Reading a Nanobody Interface Through Its Mutations: A Binder for the HicA Toxin

The target is HicA, the toxin of a toxin-antitoxin system, here from the bacterium Dyadobacter. HicA toxins act by cutting messenger RNA, and a partner antitoxin holds them in check. The sequence shown may be one domain of the full protein.

Target sequence: MKARKSKDIQKALQKQGFESFTEKDHHQLHYLVVDGKKQAIFTYVGKAPLSPELMDTLSGQLQLSEEKMAESFFSGRLNPEKYVGMLREKEIIG

The binder is a nanobody, a single antibody domain that meets its target mainly through three loops, CDR1, CDR2 and CDR3. Its residues are numbered sequentially along the chain shown, not by an antibody numbering scheme.

Starting design: DVQLVESGGGLVQPGGSLRLSCAASESDLSRYTMAWYRQGPGEQRELVAVINSLGLTMYADSVKGRFTISRDNAKNMVYLLMSNLRPEDTAVYYCNRARRRPWGQGTQVTVSS

This is the structural model for those sequences.
């Protein structure tokens, strides 16, 4: 995975239907919402840029097992309906 | 082929507490994001709480501050501690690795005065 800045990660998450919430410990929670309902997919995003290794970890938390799809997700090129469709096919969301 | 068994449900008065348990017989849960879901009468199954493999948690708004999900990887267990229970928490509770079939039988929680 390419290294990425936190702001670019947050923009990609927002495009894919993630909402954010800052917890009392100042970690920023990002969680997937589909049809107005929270789904069992979330991650915490800090302020620091993520190394390629940490981007691999983040991709795993988002159920992005294929690098091509993960790079498309974070570059903003992935169609949100394709991401949600993959999650439904894998029975990760309802 | 993970068989998940939920337990710890029961009848409790409003304001009461229960702890639900989730056990797996054949698989190490520690690698997975685990979640509790619930289904009330005539309702669709809804997400309640999530814990990932790093121990980070997320909750449905309706239970935030009242419910606590936890895991004990040494015992291969996931728990849901429910406090300050309300009648609207009445449901069958299920644990799962996301929404993978098959679901367990669940454990009934009934909150009634």
């Amino acid at each position: 995975m390419k290294a990425r800045k936190s702001k670019d990660i947050q923009k990609a998450l927002q495009k894919q239907g993630f909402e954010s919430f800052t917890e009392k410990d100042h970690h920023q929670l990002h969680y997937l919402v589909v049809d107005g309902k929270k789904q069992a997919i979330f991650t915490y995003v800090g302020k620091a840029p993520l190394s390629p290794e940490l981007m691999d970890t983040l991709s795993g938390q988002l159920q992005l097992s294929e690098e091509k799809m993960a790079e498309s997700f974070f570059s903003g090129r992935l169609n949100p309906e394709k991401y949600v469709g993959m999650l439904r096919e894998k029975e990760i969301i309802g | 082929d993970v068989q998940l068994v939920e337990s710890g449900g029961g009848l409790v008065q409003p304001g009461g507490s229960l702890r639900l348990s989730c056990a797996a017989s054949e698989s190490d849960l520690s690698r997975y994001t685990m979640a509790w879901y619930r289904q009330g009468p005539g309702e669709q199954r809804e997400l309640v709480a999530v814990i990932n493999s790093l121990g980070l948690t997320m909750y449905a708004d309706s239970v935030k501050g009242r419910f606590t999900i936890s895991r004990d990887n040494a015992k291969n267990m996931v728990y849901l501690l429910m406090s300050n229970l309300r009648p609207e928490d009445t449901a069958v509770y299920y644990c799962n690795r996301a929404r993978r079939r098959p679901w367990g039988q669940g454990t009934q929680v009934t909150v009634s005065s």

Every structure and every effect described here is computed: each verdict rests on a model's judgement of a predicted interface, and nothing has been measured in the laboratory.

In the starting model, CDR2 covers a patch made largely of target strand residues. Binder Val50, Asn52, Leu56 and Met58 all rest against target Phe42, with Leu56 also meeting Tyr44 and Met58 meeting Tyr31. The backbones of binder Thr57 and Tyr59 hydrogen-bond to target Tyr44 and Lys38. Framework residues help from the side: Gln44 hydrogen-bonds to Lys37, Leu47 lies against Gln39 and Ala40, and Asp61 forms a salt bridge with Lys38. CDR3 covers the end of the target chain. There Ala98 touches Ile92, Arg99 pairs backbone to backbone with Glu91 and rests on Ile93, and Arg101 forms a salt bridge with Glu91.

Each variant below is compared with the working design, which is the best design so far. A variant replaces it only when it is predicted to be better.

1. The first variant carries two CDR2 mutations, Leu54Gln and Thr57Ile. Together they are expected to hurt, and the starting design remains the working design. Before the change, binder Leu54 only grazes target Gln61, while the backbone of Thr57 hydrogen-bonds to target Tyr44. The model cannot place either new side chain reliably. Since the bond at position 57 comes from the backbone, the loss of threonine's hydroxyl does not account for the result directly, and the contacts do not show which mutation is responsible.

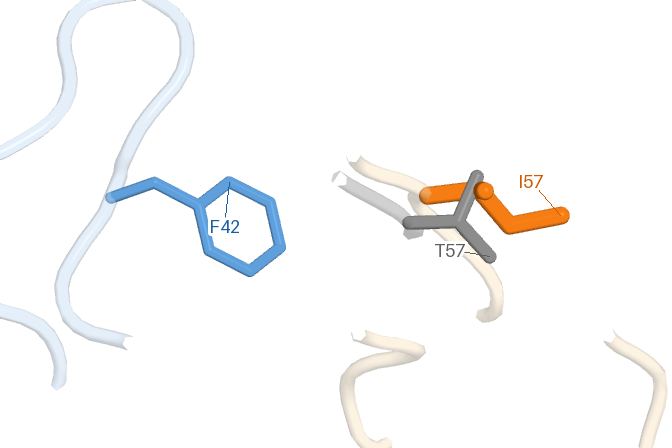
Close-up of Thr57Ile near target Phe42, with the old side chain in gray, the new one in orange and the target in blue. Here and below, any dashes link polar atoms that lie close in one sampled model; only those that persist from model to model count as bonds in the text.

2. The next variant changes two neighbours in CDR3, Ala98Gly and Arg99Gln. The modelled interaction gets stronger, and this variant becomes the working design. Binder Ala98 had rested on target Ile92; Gly98 makes only light contact with Glu91 and Ile92. Gln99 keeps the backbone pairing with Glu91 and the contact with Ile93 that Arg99 had, and it also reaches Gly94. A likely reason is that a neutral side chain suits uncharged Ile93 and Gly94 better than a charged one, though the pair was tested together and neither mutation can be credited alone.

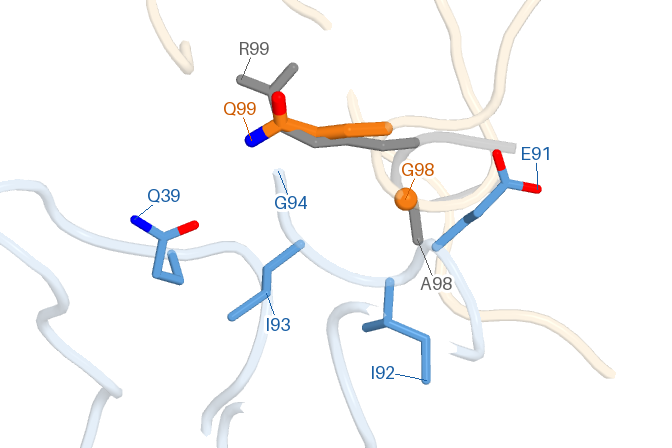
Close-up of Arg99Gln and Ala98Gly with target Gln39, Glu91, Ile92, Ile93 and Gly94.

3. A single mutation follows at the same CDR3 position, Gln99Asn. It is expected to hurt badly, so the working design stands. Gln99 pairs through its backbone with target Glu91 and lies against Ile93 and Gly94, whereas the model finds no dependable placement for Asn99. Both side chains end in the same amide group, but asparagine is shorter by one carbon. The inference is that length matters here, and that the shorter residue covers Ile93 and Gly94 less well.

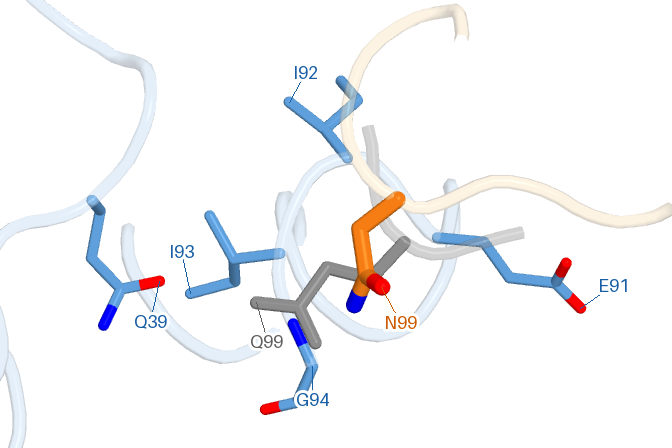
Close-up of Gln99Asn with target Gln39, Glu91, Ile92, Ile93 and Gly94.

4. This variant combines Ser30Arg in CDR1 with Leu56Gln in CDR2. The pair is predicted to improve binding, and the variant becomes the working design. Position 30 has no lasting contact with the target before or after the change. At position 56, leucine rests on target Phe42 and Tyr44; glutamine keeps both contacts and adds a hydrogen bond to Gln61. A polar side chain can make that bond and leucine cannot, which probably contributes, but the share owed to Arg30 remains unknown.

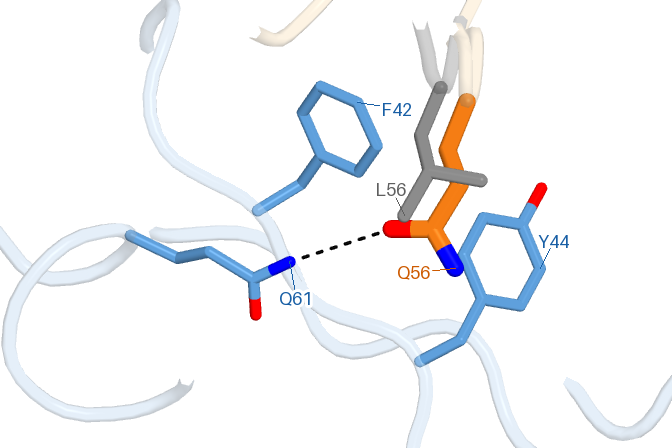
Close-up of Leu56Gln with target Phe42, Tyr44 and Gln61.

5. Next comes one CDR2 mutation, Leu54Glu. The modelled interaction gets stronger again, and the variant is carried forward as the working design. Binder Leu54 had made only slight contact with target Thr57 and Gln61, two helix residues. Glu54 settles against both and hydrogen-bonds to Gln61. Because this mutation was made alone, the predicted gain belongs to it. The likely reason is that a polar side chain suits these polar neighbours better than a greasy one.

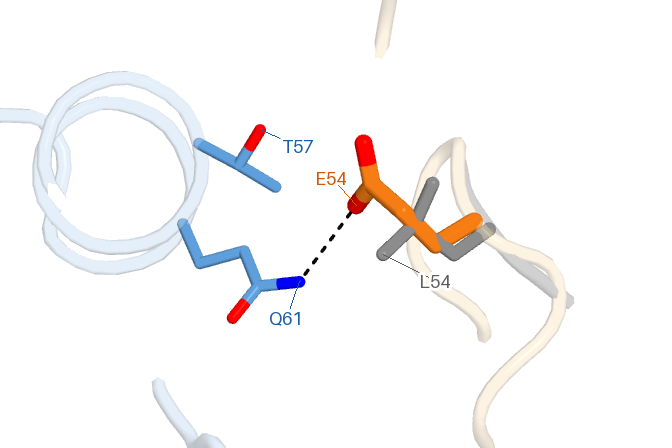
Close-up of Leu54Glu with target Thr57 and Gln61.

6. The sixth variant pairs Thr33Phe in CDR1 with Glu54Thr in CDR2. The predicted effect is neutral, and the working design is kept. Thr33 had only brushed target Ala40 and Gln63, while Phe33 covers both and reaches Ile92. Thr54 keeps the hydrogen bond to Gln61 but gives up the broader contact that Glu54 had with Thr57 and Gln61. Elsewhere, binder Gln99 gains contact with target Gly94. The gains from the large aromatic ring may offset the losses at position 54, but the two effects cannot be separated.

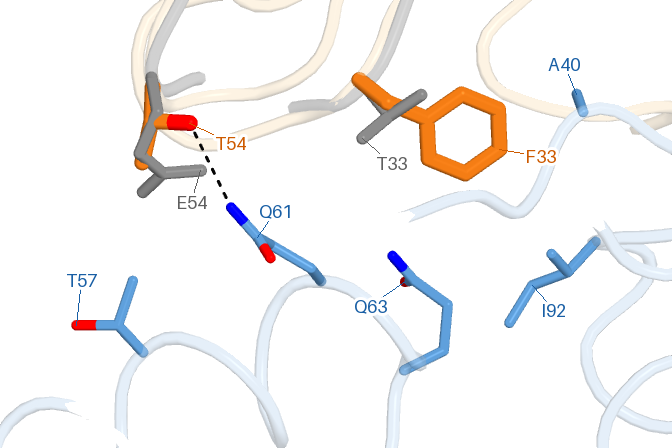
Close-up of Thr33Phe and Glu54Thr with target Ala40, Thr57, Gln61, Gln63 and Ile92.

7. A single CDR2 mutation is tried next, Val50Thr. It leaves the predicted binding essentially unchanged, so the working design stays in place. Val50 lies against target Ala40 and Phe42, and Thr50 does the same. Valine and threonine are nearly equal in size, which plausibly explains why exchanging a methyl group for a hydroxyl makes so little difference here.

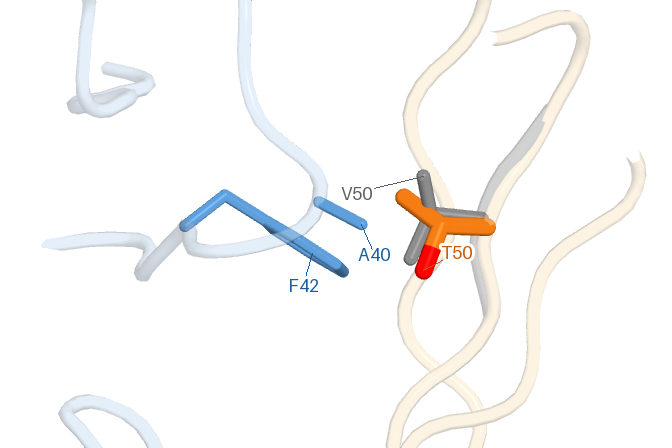
Close-up of Val50Thr with target Ala40 and Phe42.

8. Here Thr57Gly in CDR2 is joined by Gly98Val in CDR3. The combination is expected to weaken binding severely, and the working design is retained. Binder Thr57 had contributed its backbone hydrogen bond to target Tyr44, and Gly98 had made light contact with Glu91 and Ile92. Neither replacement can be placed with any assurance. Valine is much bulkier than glycine and may fit poorly against Glu91 and Ile92, but the glycine at position 57 could be equally to blame.

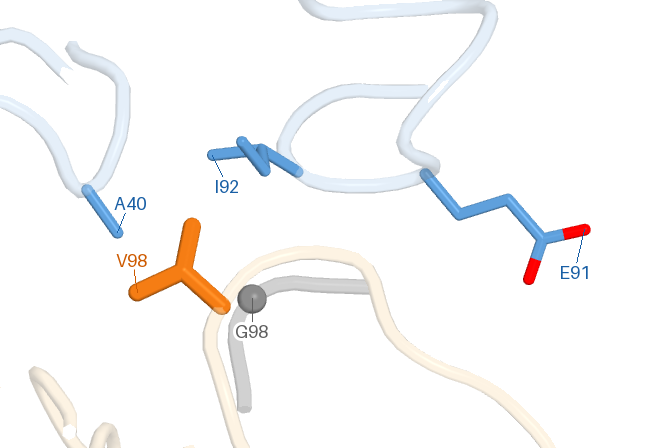
Close-up of Gly98Val, laid onto the working design's pose, with target Ala40, Glu91 and Ile92.

9. Position 50 is revisited with Val50Ile alone. The modelled interaction becomes far weaker, and the working design does not change. Val50 sits against target Ala40 and Phe42; Ile50 has no trustworthy position in the model. Isoleucine is just as greasy as valine but one carbon larger, so the likely problem is size: this spot seems to have little room to spare.

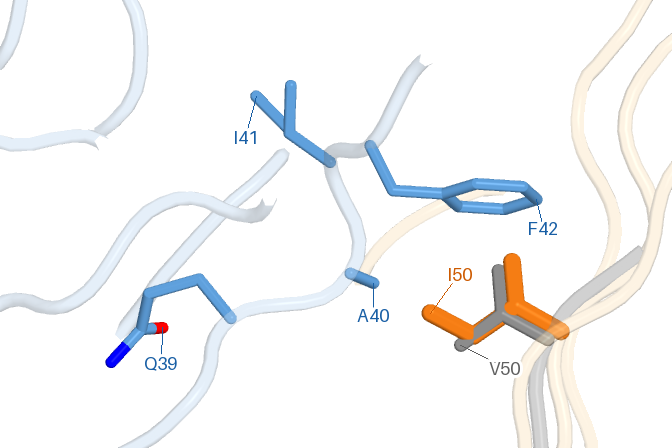
Close-up of Val50Ile with target Gln39, Ala40, Ile41 and Phe42.

10. The next mutation, Arg97Ser, lies at the start of CDR3. It is expected to hurt greatly, and the working design is kept. Arg97 had made only light contact with target Glu91, and Ser97 makes none that lasts. Changes also appear further away. Binder Glu54 loses its contact with Thr57 and Gln61 apart from the hydrogen bond, and Arg100 loses its hydrogen bond to the backbone of Lys90, while Leu47 gains contact with Lys38. Losing a positive charge near negative Glu91 may play a part, but so slight a contact does not by itself explain so large an effect.

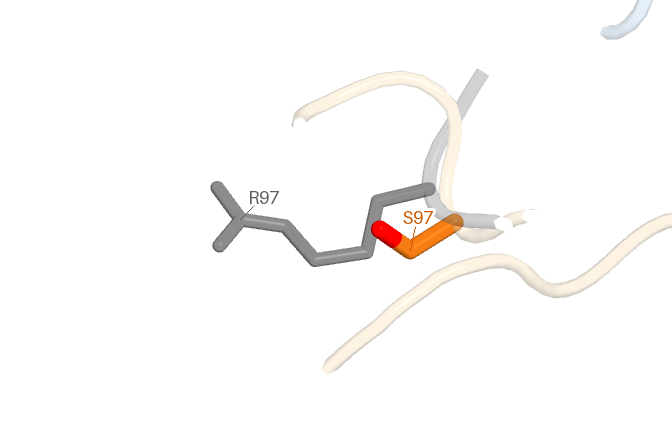
Close-up of Arg97Ser, where no target residue lies close enough to be drawn.

11. Position 98 is now changed on its own, with Gly98Phe. The predicted interaction is much weaker, and the working design stands. Gly98 touches target Glu91 and Ile92 only lightly, and the model offers no reliable placement for Phe98. Phenylalanine is far larger than glycine, so crowding is the natural inference.

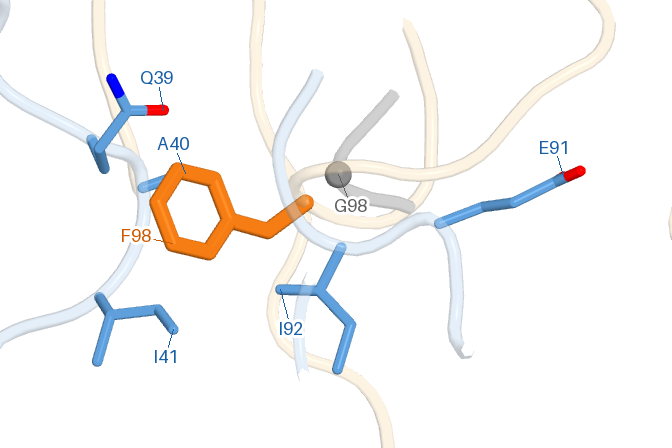
Close-up of Gly98Phe, laid onto the working design's pose, with target Gln39, Ala40, Ile41, Glu91 and Ile92.

12. Three mutations come together in this variant: Arg30Ser and Arg31Leu in CDR1, and Met58Asp in CDR2. As a set they are predicted to be strongly harmful, and the working design is unchanged. Neither CDR1 position has a lasting target contact before or after. Met58 spans target Leu29, Tyr31, Lys38 and Phe42; Asp58 keeps Leu29 and Tyr31, adding a hydrogen bond to Tyr31, but loses Lys38 and Phe42. Binder Gln56 also loses Phe42 and its hydrogen bond to Gln61, and Glu54 has less contact with Gln61. A short, charged side chain probably covers this largely greasy patch less well than methionine, though the lost arginines may matter too.

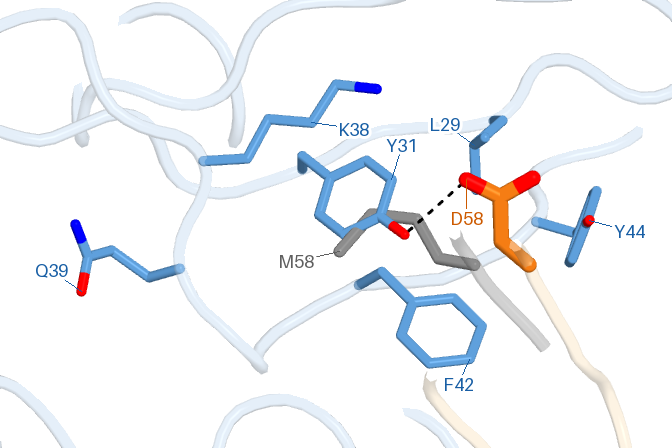
Close-up of Met58Asp with target Leu29, Tyr31, Lys38, Gln39, Phe42 and Tyr44.

13. Another triple variant combines Met58Tyr in CDR2 with Gly98His and Gln99Lys in CDR3. The modelled interaction gets much weaker, so the working design remains. The old residues were Met58, spread over target Leu29, Tyr31, Lys38 and Phe42; Gly98, lightly touching Glu91 and Ile92; and Gln99, paired by its backbone with Glu91 and resting on Ile93. None of the three new side chains has a dependable position. With no clear contacts to compare, the blame cannot be divided among them.

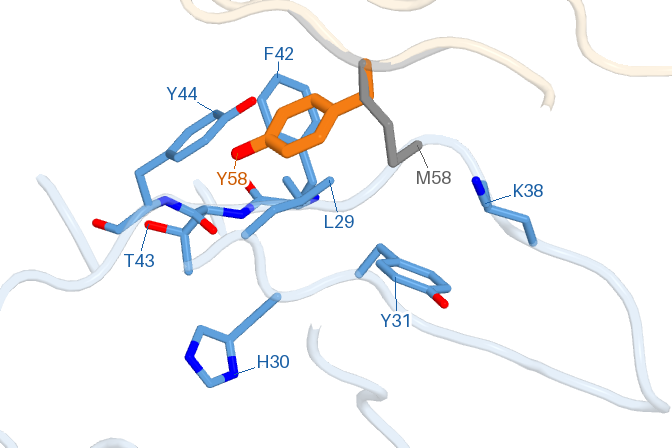
Close-up of Met58Tyr, laid onto the working design's pose, with target Leu29, His30, Tyr31, Lys38, Phe42, Thr43 and Tyr44.

14. Two adjacent CDR2 residues change next, through Met58Val and Tyr59Arg. Together they are expected to cost a great deal of binding, and the working design is kept. Val58 still meets target Leu29 and Phe42 but no longer reaches Tyr31 or Lys38. Arg59 loses the backbone hydrogen bond that Tyr59 made to Lys38. The damage spreads: binder Asp61 loses its salt bridge with Lys38, Leu47 its contact with Gln39, and Glu54 its packing against Gln61. Placing a positive arginine near positive Lys38 is a plausible cause, but the shorter valine may contribute as well.

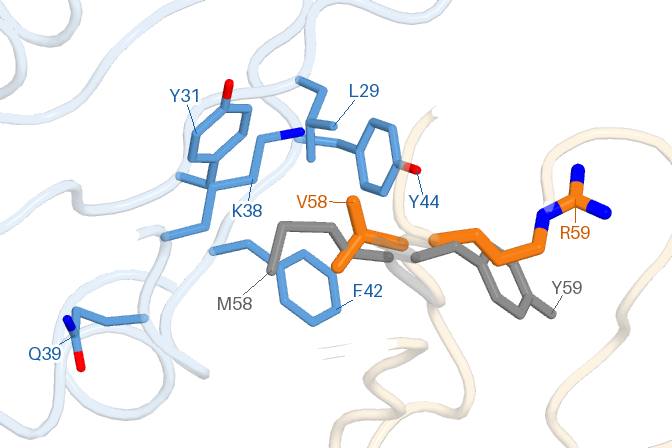
Close-up of Met58Val and Tyr59Arg with target Leu29, Tyr31, Lys38, Gln39, Phe42 and Tyr44.

15. This variant holds three mutations, Asp28Thr and Met34Ile in CDR1 and Ser53Arg in CDR2. They are predicted to help, and the variant becomes the working design. None of these positions has a lasting contact with the target, either before or after the change. The contacts therefore do not explain the gain, and no single mutation can claim it.

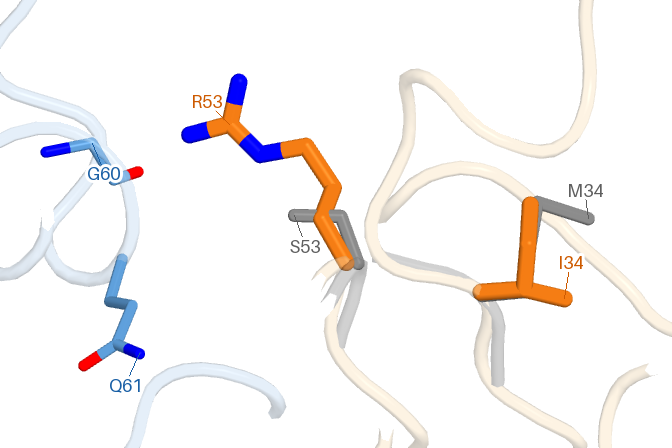
Close-up of Ser53Arg and Met34Ile with target Gly60 and Gln61.

16. Two CDR3 neighbours are changed here, Gln99Phe and Arg100His. The modelled interaction gets weaker, and the working design holds its place. Phe99 preserves the backbone bonds to target Glu91 and Ile92 and the contact with Ile93, and it adds Gly94. His100 keeps the backbone pairing and the contact with Glu91, but loses the hydrogen bond that Arg100's side chain made to the backbone of Lys90. That lost bond is the clearest candidate, since histidine is shorter than arginine, although Phe99 is not cleared.

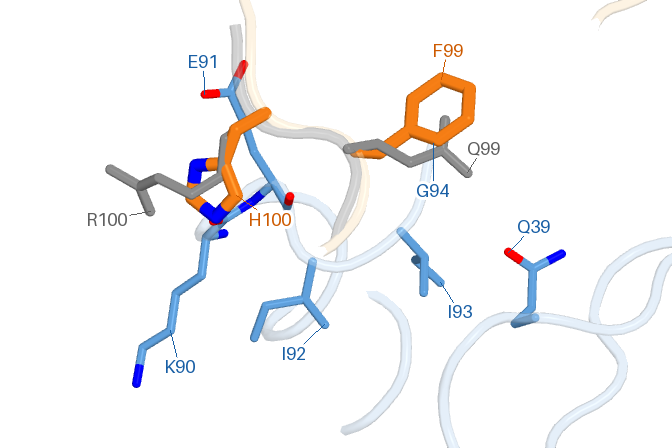
Close-up of Gln99Phe and Arg100His with target Gln39, Lys90, Glu91, Ile92, Ile93 and Gly94.

17. The next variant joins Thr57Met and Tyr59Glu in CDR2 to Gly98Ser in CDR3. The three are expected to hurt, and the working design is not replaced. Met57 and Glu59 both keep their backbone hydrogen bonds, to target Tyr44 and Lys38 respectively, and Ser98 makes firmer contact with Ile92 than Gly98 did. Yet the neighbouring binder Arg100 loses both its backbone pairing and its contact with Glu91. That loss may outweigh the small gain at position 98, but which mutation causes it is unclear.

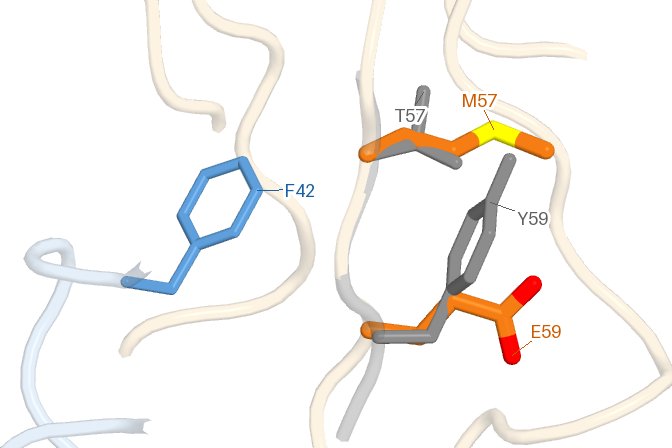
Close-up of Thr57Met and Tyr59Glu with target Phe42.

18. This variant brings together Tyr59Trp in CDR2 with Gly98Leu and Arg100Ser in CDR3. The predicted loss is large, and the working design stays as it was. Tyr59 had supplied a backbone hydrogen bond to target Lys38, Gly98 a light touch on Glu91 and Ile92, and Arg100 a side-chain hydrogen bond to the backbone of Lys90 along with its pairing to Glu91. No replacement is placed reliably. Serine is too short to stand in for arginine's long reach, which probably contributes, but the three effects remain tangled.

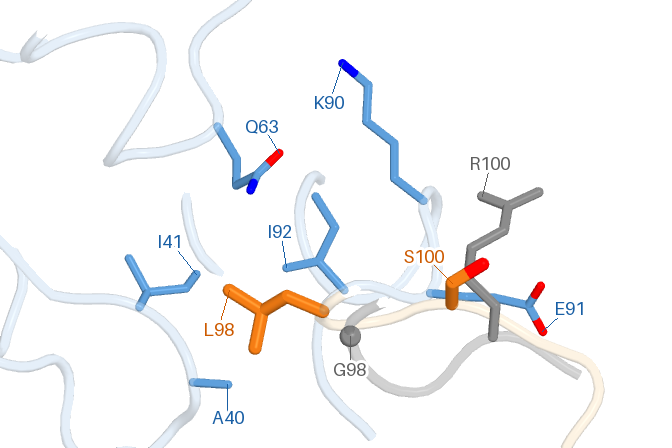
Close-up of Gly98Leu and Arg100Ser, laid onto the working design's pose, with target Ala40, Ile41, Gln63, Lys90, Glu91 and Ile92.

The best design overall is the variant of paragraph 15. It carries eight mutations relative to the start: Asp28Thr, Ser30Arg, Met34Ile, Ser53Arg, Leu54Glu, Leu56Gln, Ala98Gly and Arg99Gln. Its binding is predicted to be far stronger than that of the starting design.

Final design: DVQLVESGGGLVQPGGSLRLSCAASESTLRRYTIAWYRQGPGEQRELVAVINREGQTMYADSVKGRFTISRDNAKNMVYLLMSNLRPEDTAVYYCNRGQRRPWGQGTQVTVSS

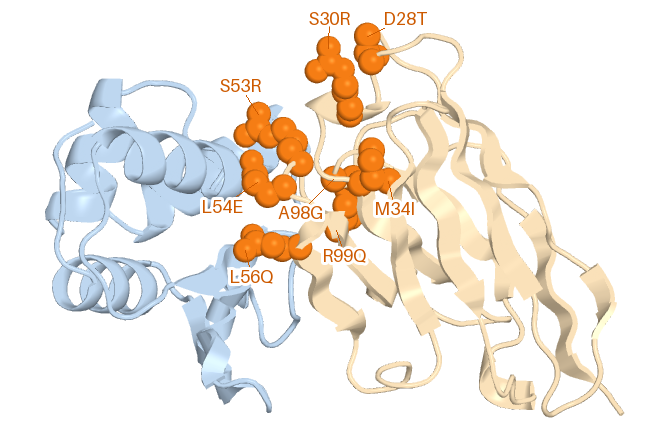
The whole final complex, with the target in pale blue, the binder in pale orange and the side chains that differ from the start shown as orange spheres.

What does this target want from a binder? The predictions favor a CDR2 that is greasy at its center and polar where it meets the target's helix. Position 50, against Ala40 and Phe42, calls for a compact side chain: valine and threonine score alike, while isoleucine, tested alone, is much worse. Position 58 appears to want methionine, long and uncharged, across Leu29, Tyr31, Lys38 and Phe42. Aspartate, tyrosine and valine all did badly there, though always alongside other mutations.

Near Gln61, polar side chains are favored. Glutamate at position 54 has the best support, because it helped on its own. Glutamine at 56 adds a hydrogen bond while still covering Phe42 and Tyr44, but it arrived together with Arg30. Positions 57 and 59 serve through their backbones, bonding to Tyr44 and Lys38. Every variant that changed either was predicted to be worse, always in combination, so keeping threonine and tyrosine is the cautious choice. Gln44, Leu47, Asn52 and Asp61 also hold contacts in the final model, but they were never varied.

In CDR3, the predictions favor glycine at position 98. Phenylalanine alone was very harmful, and valine, histidine, leucine and serine all appeared in weaker combinations. Glutamine suits position 99, where shortening it to asparagine was costly. Arginine is favored at position 97, where serine alone did great harm, and probably at position 100, where its side chain reaches the backbone of Lys90.

The things to avoid, then, are extra bulk at positions 50 and 98, a shortened side chain at 99, and the loss of arginine at 97. The helpful changes at positions 28, 34 and 53 add a caution: some predicted gains come from residues with no lasting contact with the target, and the model's contacts do not say why.